# Nanobody Mutants Against a DUF4279 Domain-Containing Protein

The target is a DUF4279 domain-containing protein from an unclassified *Fictibacillus*.

Target sequence: MNETQVKVYFSLFGDDFQINEVTRRLEVIPTDSYKKGDLISANSSIHRKETSWDYGTDYQNSLDVNEQLQQVMNQLRDKCSVINELQAEFGLASKIYIVIAMVNGQAPALYLEKDILTFASGIGAEIEVDFV

Starting nanobody, numbered sequentially from its first residue: EVQLQASGGGLVQAGGSLRLSCAASRSIRGFRSMGWYRQAPGKQRELVASIVRSGSTDYPDSVKGRFAISRDNAENTVYLQMNSLKPEDTAVYYCNTESASRGDFWGQGTQVTVSS

The two are predicted to dock like this:
């Protein structure tokens, strides 16, 4: 890759819950999911230690993380109530991940707009930035 | 690429304690889980402690109550406190992480030898 890449995803996770129930309740198809006990990959001897429902982007050329954040928000901004119900019902926690693969020292703009902060606060989600 | 360096092994008498450390070459805050495994000669590698994003820990019955996993995000280090050690705990101990990038990484092992 010859440009800085950004990936953003929302993760709803917990011990052992029904991924298809989360999908049905949110009316959003996850971009990735796994169950506790699944192998991490075909080439691993490590099993997943929790269940996760993830919705996000793939890596994209970007110099502004908000471009990827808004793609996630387009699907989830009006789902706070359902997310909170699911968290209470199934004992789940949530996080928003911003993953940055920097190239040639080109840092993307890293700022959090009010709608992101309101959404995260409304569901009790932490925001985590990872430089890969 | 994440590199993991396990250390703190050694020789200890039965009933003693050791603390293993696993230092990561980058931030551990984004890892989905971290774990300690052990392998004795002629045996399969087995999980002895895990910690997940929520901070919840899990242990097999063989070490429950004697081993404790913890992490220090500021130091990018995962620990295994081993108390009341028994000769059957003798093994090479490995740390492992599940990264947000959907893969896993292994450290080089550290030898723990418990003499009777």

The structures described here, and the verdict on whether each change helps or hurts binding, come from computation and have not been tested by experiment.

## R102K

The first substitution replaces R102 with lysine. R102 sits in CDR3 of the nanobody, and in the starting design it makes no lasting contact with the target.

The mutant scores above the starting design, so K102 is carried forward. The lysine lies against the target's Y9 and forms salt bridges with two target acids, D32 and D54. Since arginine and lysine are both positively charged, charge alone cannot explain the gain; the smaller lysine head group probably fits better between these partners.

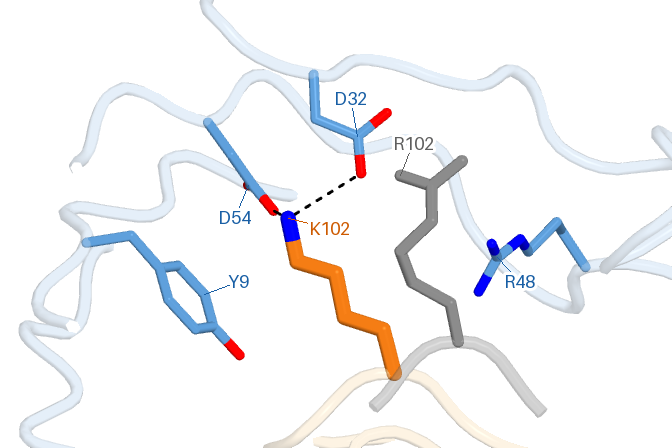
Close-up of R102K, with the old side chain in gray, the new one in orange and the target's Y9, D32, R48 and D54 in blue. Each close-up shows one of several predicted models, with close polar atoms joined by dashes; the text follows the consensus of the predictions, so the two can differ.

## R32Y

R32, in CDR1, is one of the busiest residues of the nanobody. It hydrogen-bonds to the target's Y9, Y34 and S52, stacks against Y34 and forms a salt bridge with D54, although it also lies close to the like-charged R48. Here it becomes tyrosine.

Computed binding goes down, and R32 stays. Y32 keeps a hydrogen bond to Y9 and gains packing on Y97, but its other polar contacts are gone. The likely reason is charge: neutral tyrosine cannot form a salt bridge with D54.

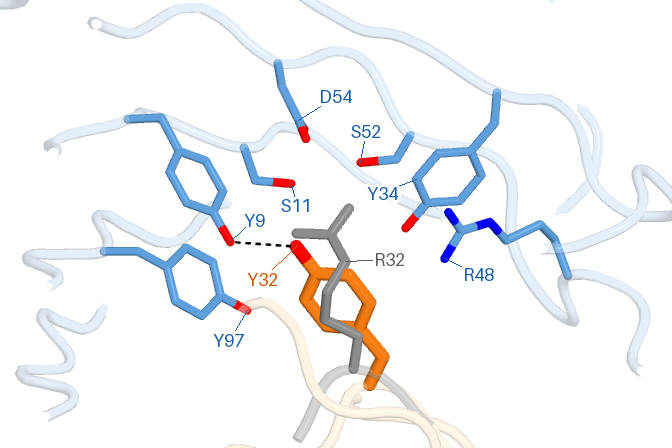
Close-up of R32Y with the target's Y9, S11, Y34, R48, S52, D54 and Y97.

## V52L

V52 belongs to CDR2 and packs on two neighboring target residues, K49 and E50. The substitution to leucine keeps the side chain hydrophobic but makes it larger.

By the model, this mutant is less likely to bind than the best design so far, which therefore keeps V52. L52 still touches E50 but no longer K49. Contacts in CDR1 shift too: R26 loses its hydrogen bond to the backbone of F131, and R32 exchanges its bond to Y9 for one to S11. The extra bulk probably fits this spot less well.

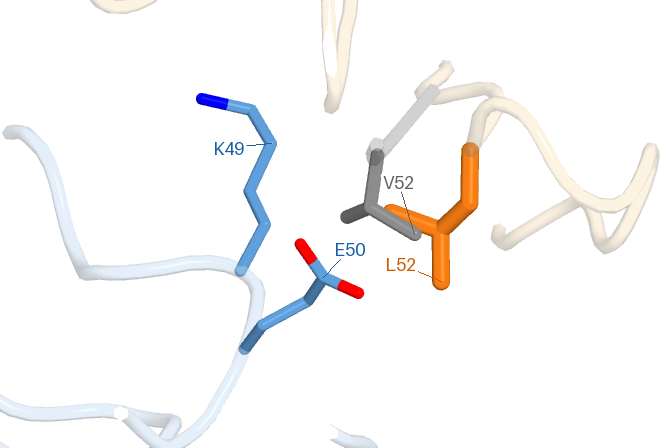
Close-up of V52L with the target's K49 and E50.

## A100L

A100 lies in CDR3, where its backbone hydrogen-bonds to the target's Y9 and its small side chain rests against Y97 and D130. Leucine is much larger and more hydrophobic.

The result is a poorer predicted binder, and A100 is retained. L100 keeps only the packing on Y97. Nearby, K102 loses its contact with Y9 and its salt bridge with D54. A plausible reading is that the larger side chain crowds this part of CDR3 and disturbs its neighbor.

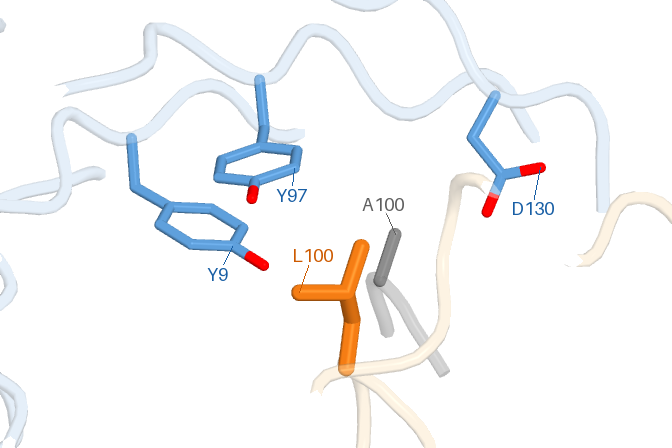
Close-up of A100L with the target's Y9, Y97 and D130.

## A100V

The same alanine, with the same contacts to Y9, Y97 and D130, is now replaced by valine, a smaller step up in size than leucine.

This substitution is also computed to be unfavorable, and the best design so far is unchanged. V100 has little more than a glancing contact with Y9, while K102 loses its packing on Y9 and both salt bridges, to D32 and D54. A new backbone hydrogen bond from G30 to E128 does not appear to compensate. As with leucine, added bulk is the likely problem.

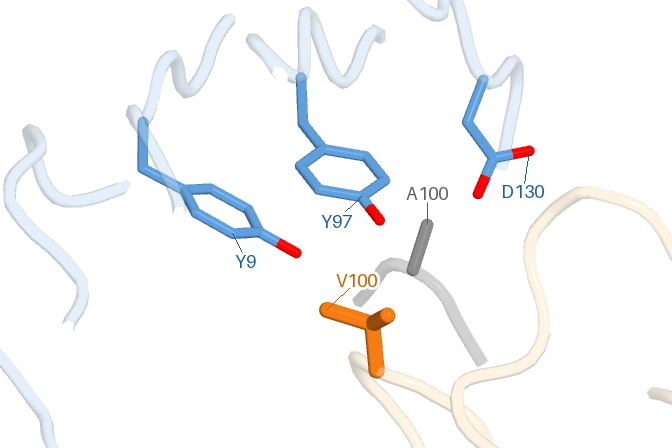
Close-up of A100V with the target's Y9, Y97 and D130.

## K102Y

This mutant revisits position 102, where the lysine packs on Y9 and pairs with D32 and D54. Tyrosine takes its place.

The mutant scores below the best design so far, and K102 remains. Y102 finds a different set of partners: it packs on D130 and V132, and its side chain hydrogen-bonds to the backbone of F131. S101 also gains a hydrogen bond to D130. These contacts seem not to repay the loss of a positive charge facing two acids.

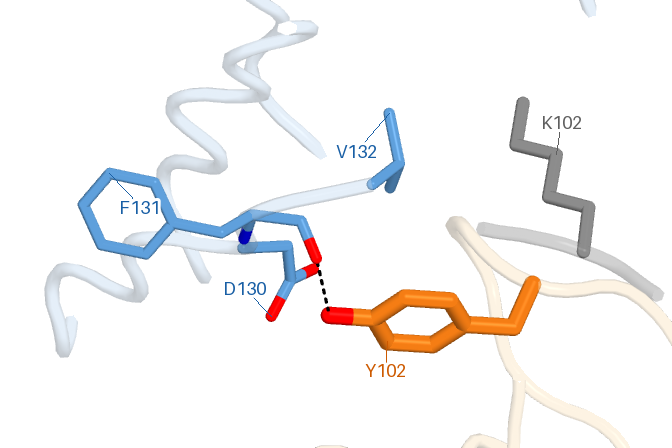
Close-up of K102Y, with the old binder laid onto the new pose and the target's D130, F131 and V132 drawn.

## E98I

E98, in CDR3, forms a salt bridge with the target's R48, hydrogen-bonds to Y34 and packs on I40. Isoleucine swaps this acid for a purely hydrophobic side chain.

Computed binding drops by a large margin, and E98 is kept. I98 packs on I40 and I46, a sensible hydrophobic grouping, but it can neither pair with R48 nor hydrogen-bond to Y34. Losing the negative charge beside R48 is the likeliest cause, though several CDR1 contacts are rearranged as well.

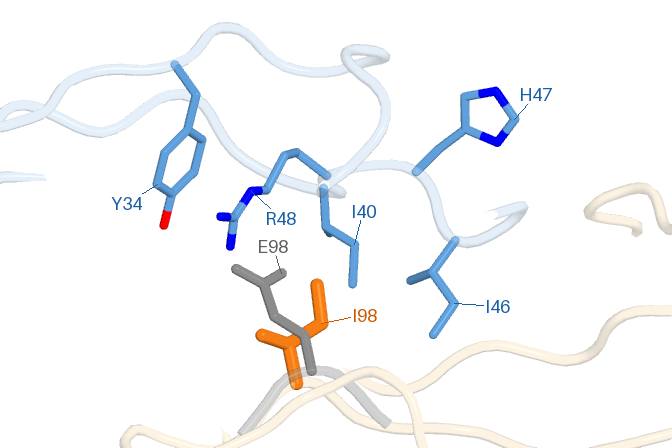
Close-up of E98I with the target's Y34, I40, I46, H47 and R48.

## R29L

R29 sits in CDR1. Its only listed contact is made by its backbone, which hydrogen-bonds to the target's K95; the long charged side chain has no clear partner. The substitution is leucine.

The model rates the mutant about level with the best design so far, so R29 is not replaced. L29 packs on E128, but the backbone bond to K95 is gone. Elsewhere, E98 gains a salt bridge with K49 while R26 loses its bond to F131. Gains and losses may roughly cancel.

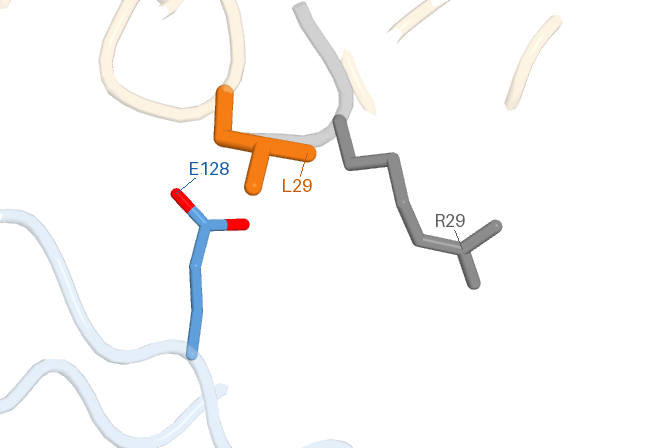
Close-up of R29L with the target's E128.

## S54Y

S54, in CDR2, makes no steady contact with the target. Tyrosine is large enough to reach for one.

The mutant is a poorer predicted binder, and S54 stays. Y54 does reach the target, packing on F13 and A93. At the same time, CDR1 loses three hydrogen bonds: R26 to the backbone of F131, the backbone of R29 to K95, and R32 to Y9. The new packing probably costs more in polar contacts than it returns.

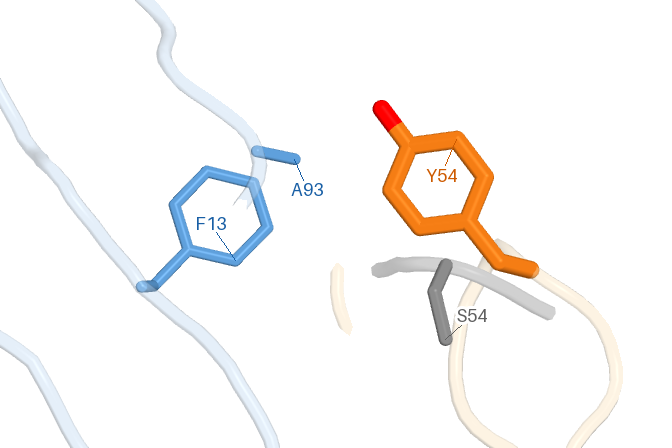
Close-up of S54Y with the target's F13 and A93.

## R26H

R26, at the start of CDR1, forms a salt bridge with the target's D130, and its side chain hydrogen-bonds to the backbone of F131. Histidine is shorter and usually carries little positive charge.

By the model, the mutant is less likely to bind, and R26 is kept. H26 makes no steady contact with the target, and hydrogen bonds made by R29, R32 and A100 disappear too. The shorter, more weakly charged side chain probably cannot replace what arginine does here.

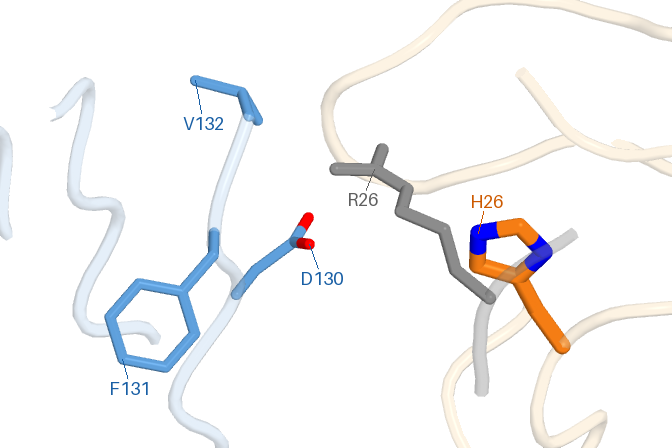
Close-up of R26H with the target's D130, F131 and V132.

## R26M

Methionine at the same position tests a long, flexible side chain without a charge. The contacts at stake are again those with D130 and the backbone of F131.

This substitution too is computed to be unfavorable, leaving the best design so far as it was. M26 has no steady target contact. In CDR3, S101 gains a hydrogen bond to D130 and K102 packs on V132, yet the mutant still falls short. Without a positive charge, methionine cannot pair with D130, which is the simplest explanation.

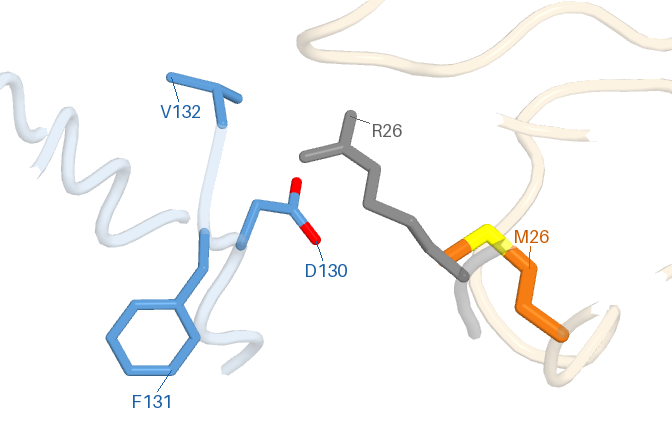
Close-up of R26M with the target's D130, F131 and V132.

## R29Y

Position 29 returns, with its backbone hydrogen bond to K95 as the contact to watch. Tyrosine brings an aromatic ring and a hydroxyl group.

Computed binding goes down, and R29 remains. Y29 packs on K95 and E126 and hydrogen-bonds to E126, but the backbone bond to K95 is lost. R26, A100 and K102 each lose a contact as well. The bulky ring may gain its own partners at its neighbors' expense.

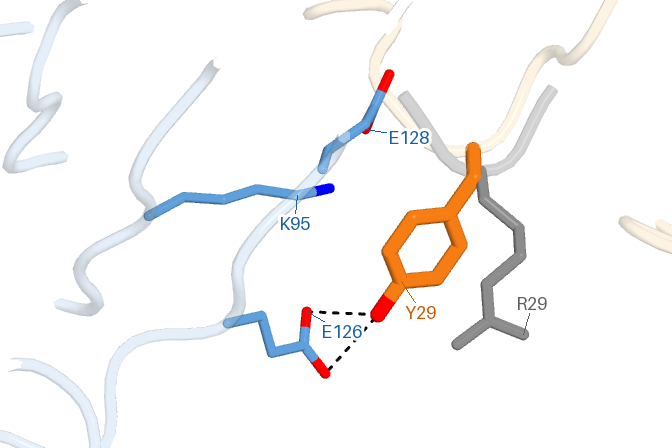
Close-up of R29Y with the target's K95, E126 and E128.

## A100N

Asparagine now replaces A100, whose backbone bonds to Y9 and whose side chain packs on Y97 and D130. It is polar, and larger than alanine.

The mutant comes out about even with the best design so far, and alanine is retained. N100 has only a slight contact with R48, and K102 loses both its packing on Y9 and its salt bridge with D54. G30 gains a backbone hydrogen bond to Y97. With so much lost, the contacts do not explain why the mutant holds level.

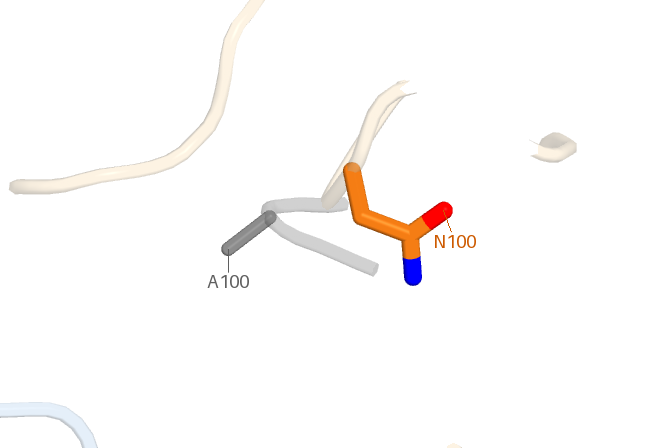
Close-up of A100N, with the old binder laid onto the new pose and no target residue close enough to be drawn.

## D104L

D104, near the end of CDR3, hydrogen-bonds to the target's S44 and packs on I46. Leucine removes the charge and offers a hydrophobic side chain.

The mutant is a better predicted binder, so L104 joins K102 in the best design so far. L104 packs on I40. Around K49, contacts are traded: D58 gains a salt bridge with it, while Y37 and S50 let go. A hydrophobic side chain probably suits the isoleucines here better than a charged one.

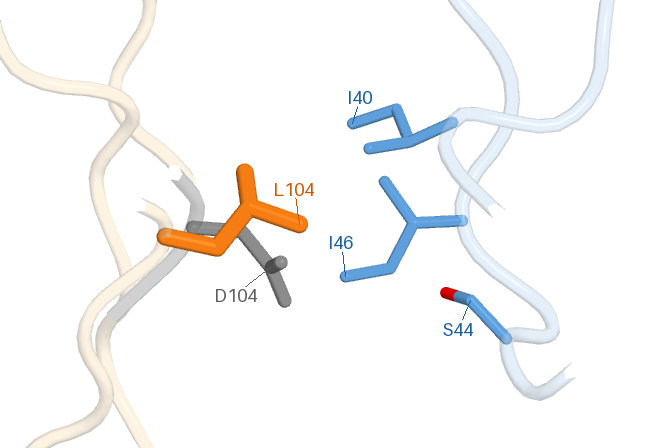
Close-up of D104L with the target's I40, S44 and I46.

## V52L, second test

The valine-to-leucine substitution is tried again, now with L104 present. V52 still packs on K49 and E50.

This time the mutant scores far below the best design so far, and V52 stays. As before, L52 keeps E50 and loses K49. R32 gives up its hydrogen bonds to Y9 and Y34, gaining one to S11 and packing on F13. Leucine's extra size again looks like the likely cause, but the contacts do not show why the drop is larger here.

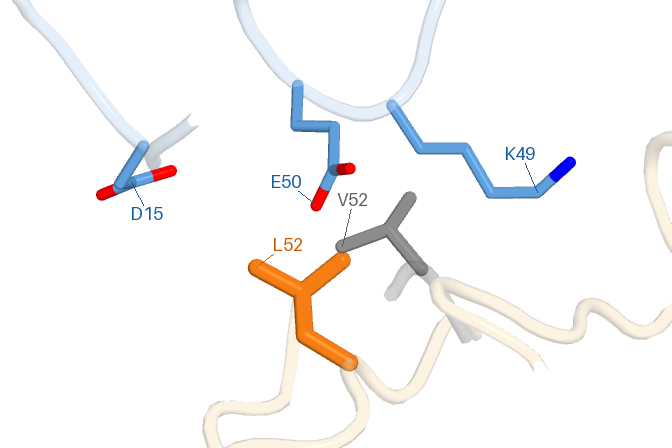
Close-up of the second V52L test with the target's D15, K49 and E50.

## S101T

S101, in CDR3, uses its backbone to hydrogen-bond to the target's K7. Threonine keeps the hydroxyl group and adds a methyl.

The substitution is computed to be unfavorable, and S101 is kept. T101 packs on V132 but loses the backbone bond to K7. Farther away, D58 loses its salt bridge with K49, while S33, Y37 and S50 gain contacts with that lysine. The added methyl may be enough to disturb the backbone contact.

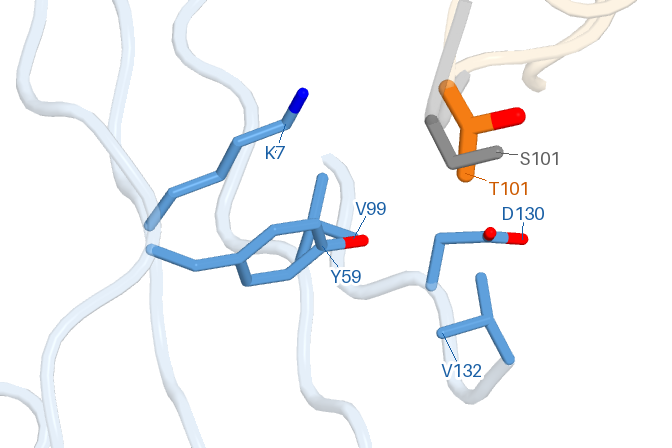
Close-up of S101T with the target's K7, Y59, V99, D130 and V132.

## R29S

The last substitution puts serine at position 29, where R29 contributes its backbone hydrogen bond to K95. Serine is small, polar and uncharged.

The mutant scores above the best design so far, and S29 is carried forward. The backbone bond to K95 survives, and the serine side chain adds a hydrogen bond to E128. G30 also gains a backbone bond to E128, and R26 packs on V132. A small polar side chain probably suits this spot because it can meet E128 without disturbing the backbone.

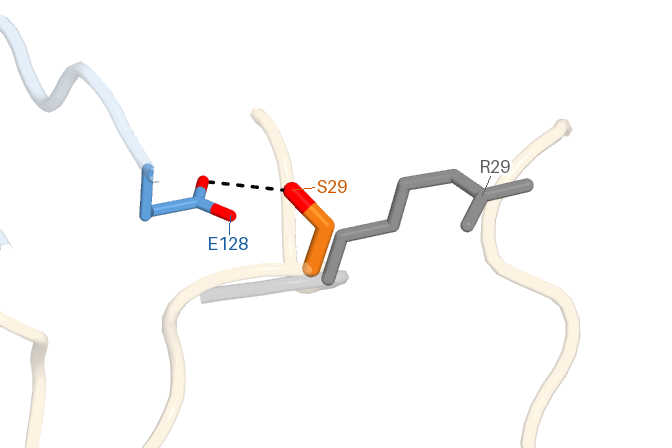
Close-up of R29S with the target's E128.

The overall best design therefore carries R29S, R102K and D104L, and is computed to be a far better binder than the start.

Final nanobody: EVQLQASGGGLVQAGGSLRLSCAASRSISGFRSMGWYRQAPGKQRELVASIVRSGSTDYPDSVKGRFAISRDNAENTVYLQMNSLKPEDTAVYYCNTESASKGLFWGQGTQVTVSS

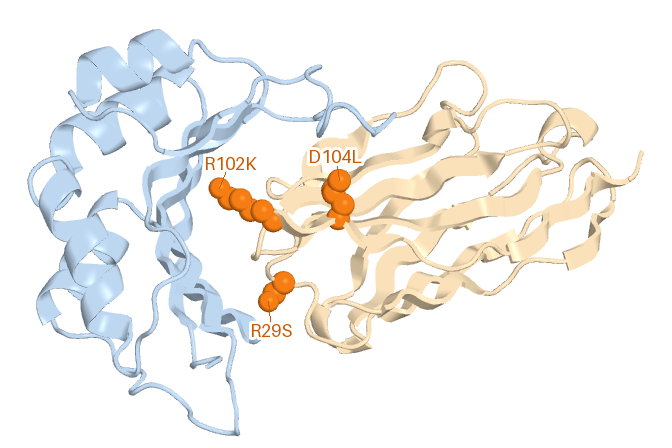
The whole final complex, with the target in pale blue, the binder in pale orange and the side chains that differ from the start as orange spheres.

## What This Target Wants from a Binder

The predictions favor matching charges across the interface. Lysine at 102 faces the target's D32 and D54, and it is preferred to both arginine and tyrosine. Arginine at 32 also serves D54, and glutamate at 98 answers R48; the single neutral replacement tried at each is unfavorable. Arginine at 26 outperforms histidine and methionine, and holds the backbone of F131.

Small side chains are favored where the backbone does the work. Serine is the best choice tested at 29, where leucine is merely neutral and tyrosine unfavorable. Alanine at 100 is preferred to valine and leucine, while asparagine draws level for unclear reasons. Serine at 101 is preferred to threonine.

Hydrophobic side chains have narrower roles. Leucine at 104 suits the ground near I40, and valine at 52 fits K49 and E50 better than leucine does in both tests. R53 and W106 also make contacts in the final model, but neither was varied, so their importance remains untested.

The predictions advise against trading a paired charge for hydrophobic or aromatic packing, and against adding bulk at 52, 54 or 100 merely to gain contact. New contacts often come with losses elsewhere, so a substitution is best judged by the whole interface.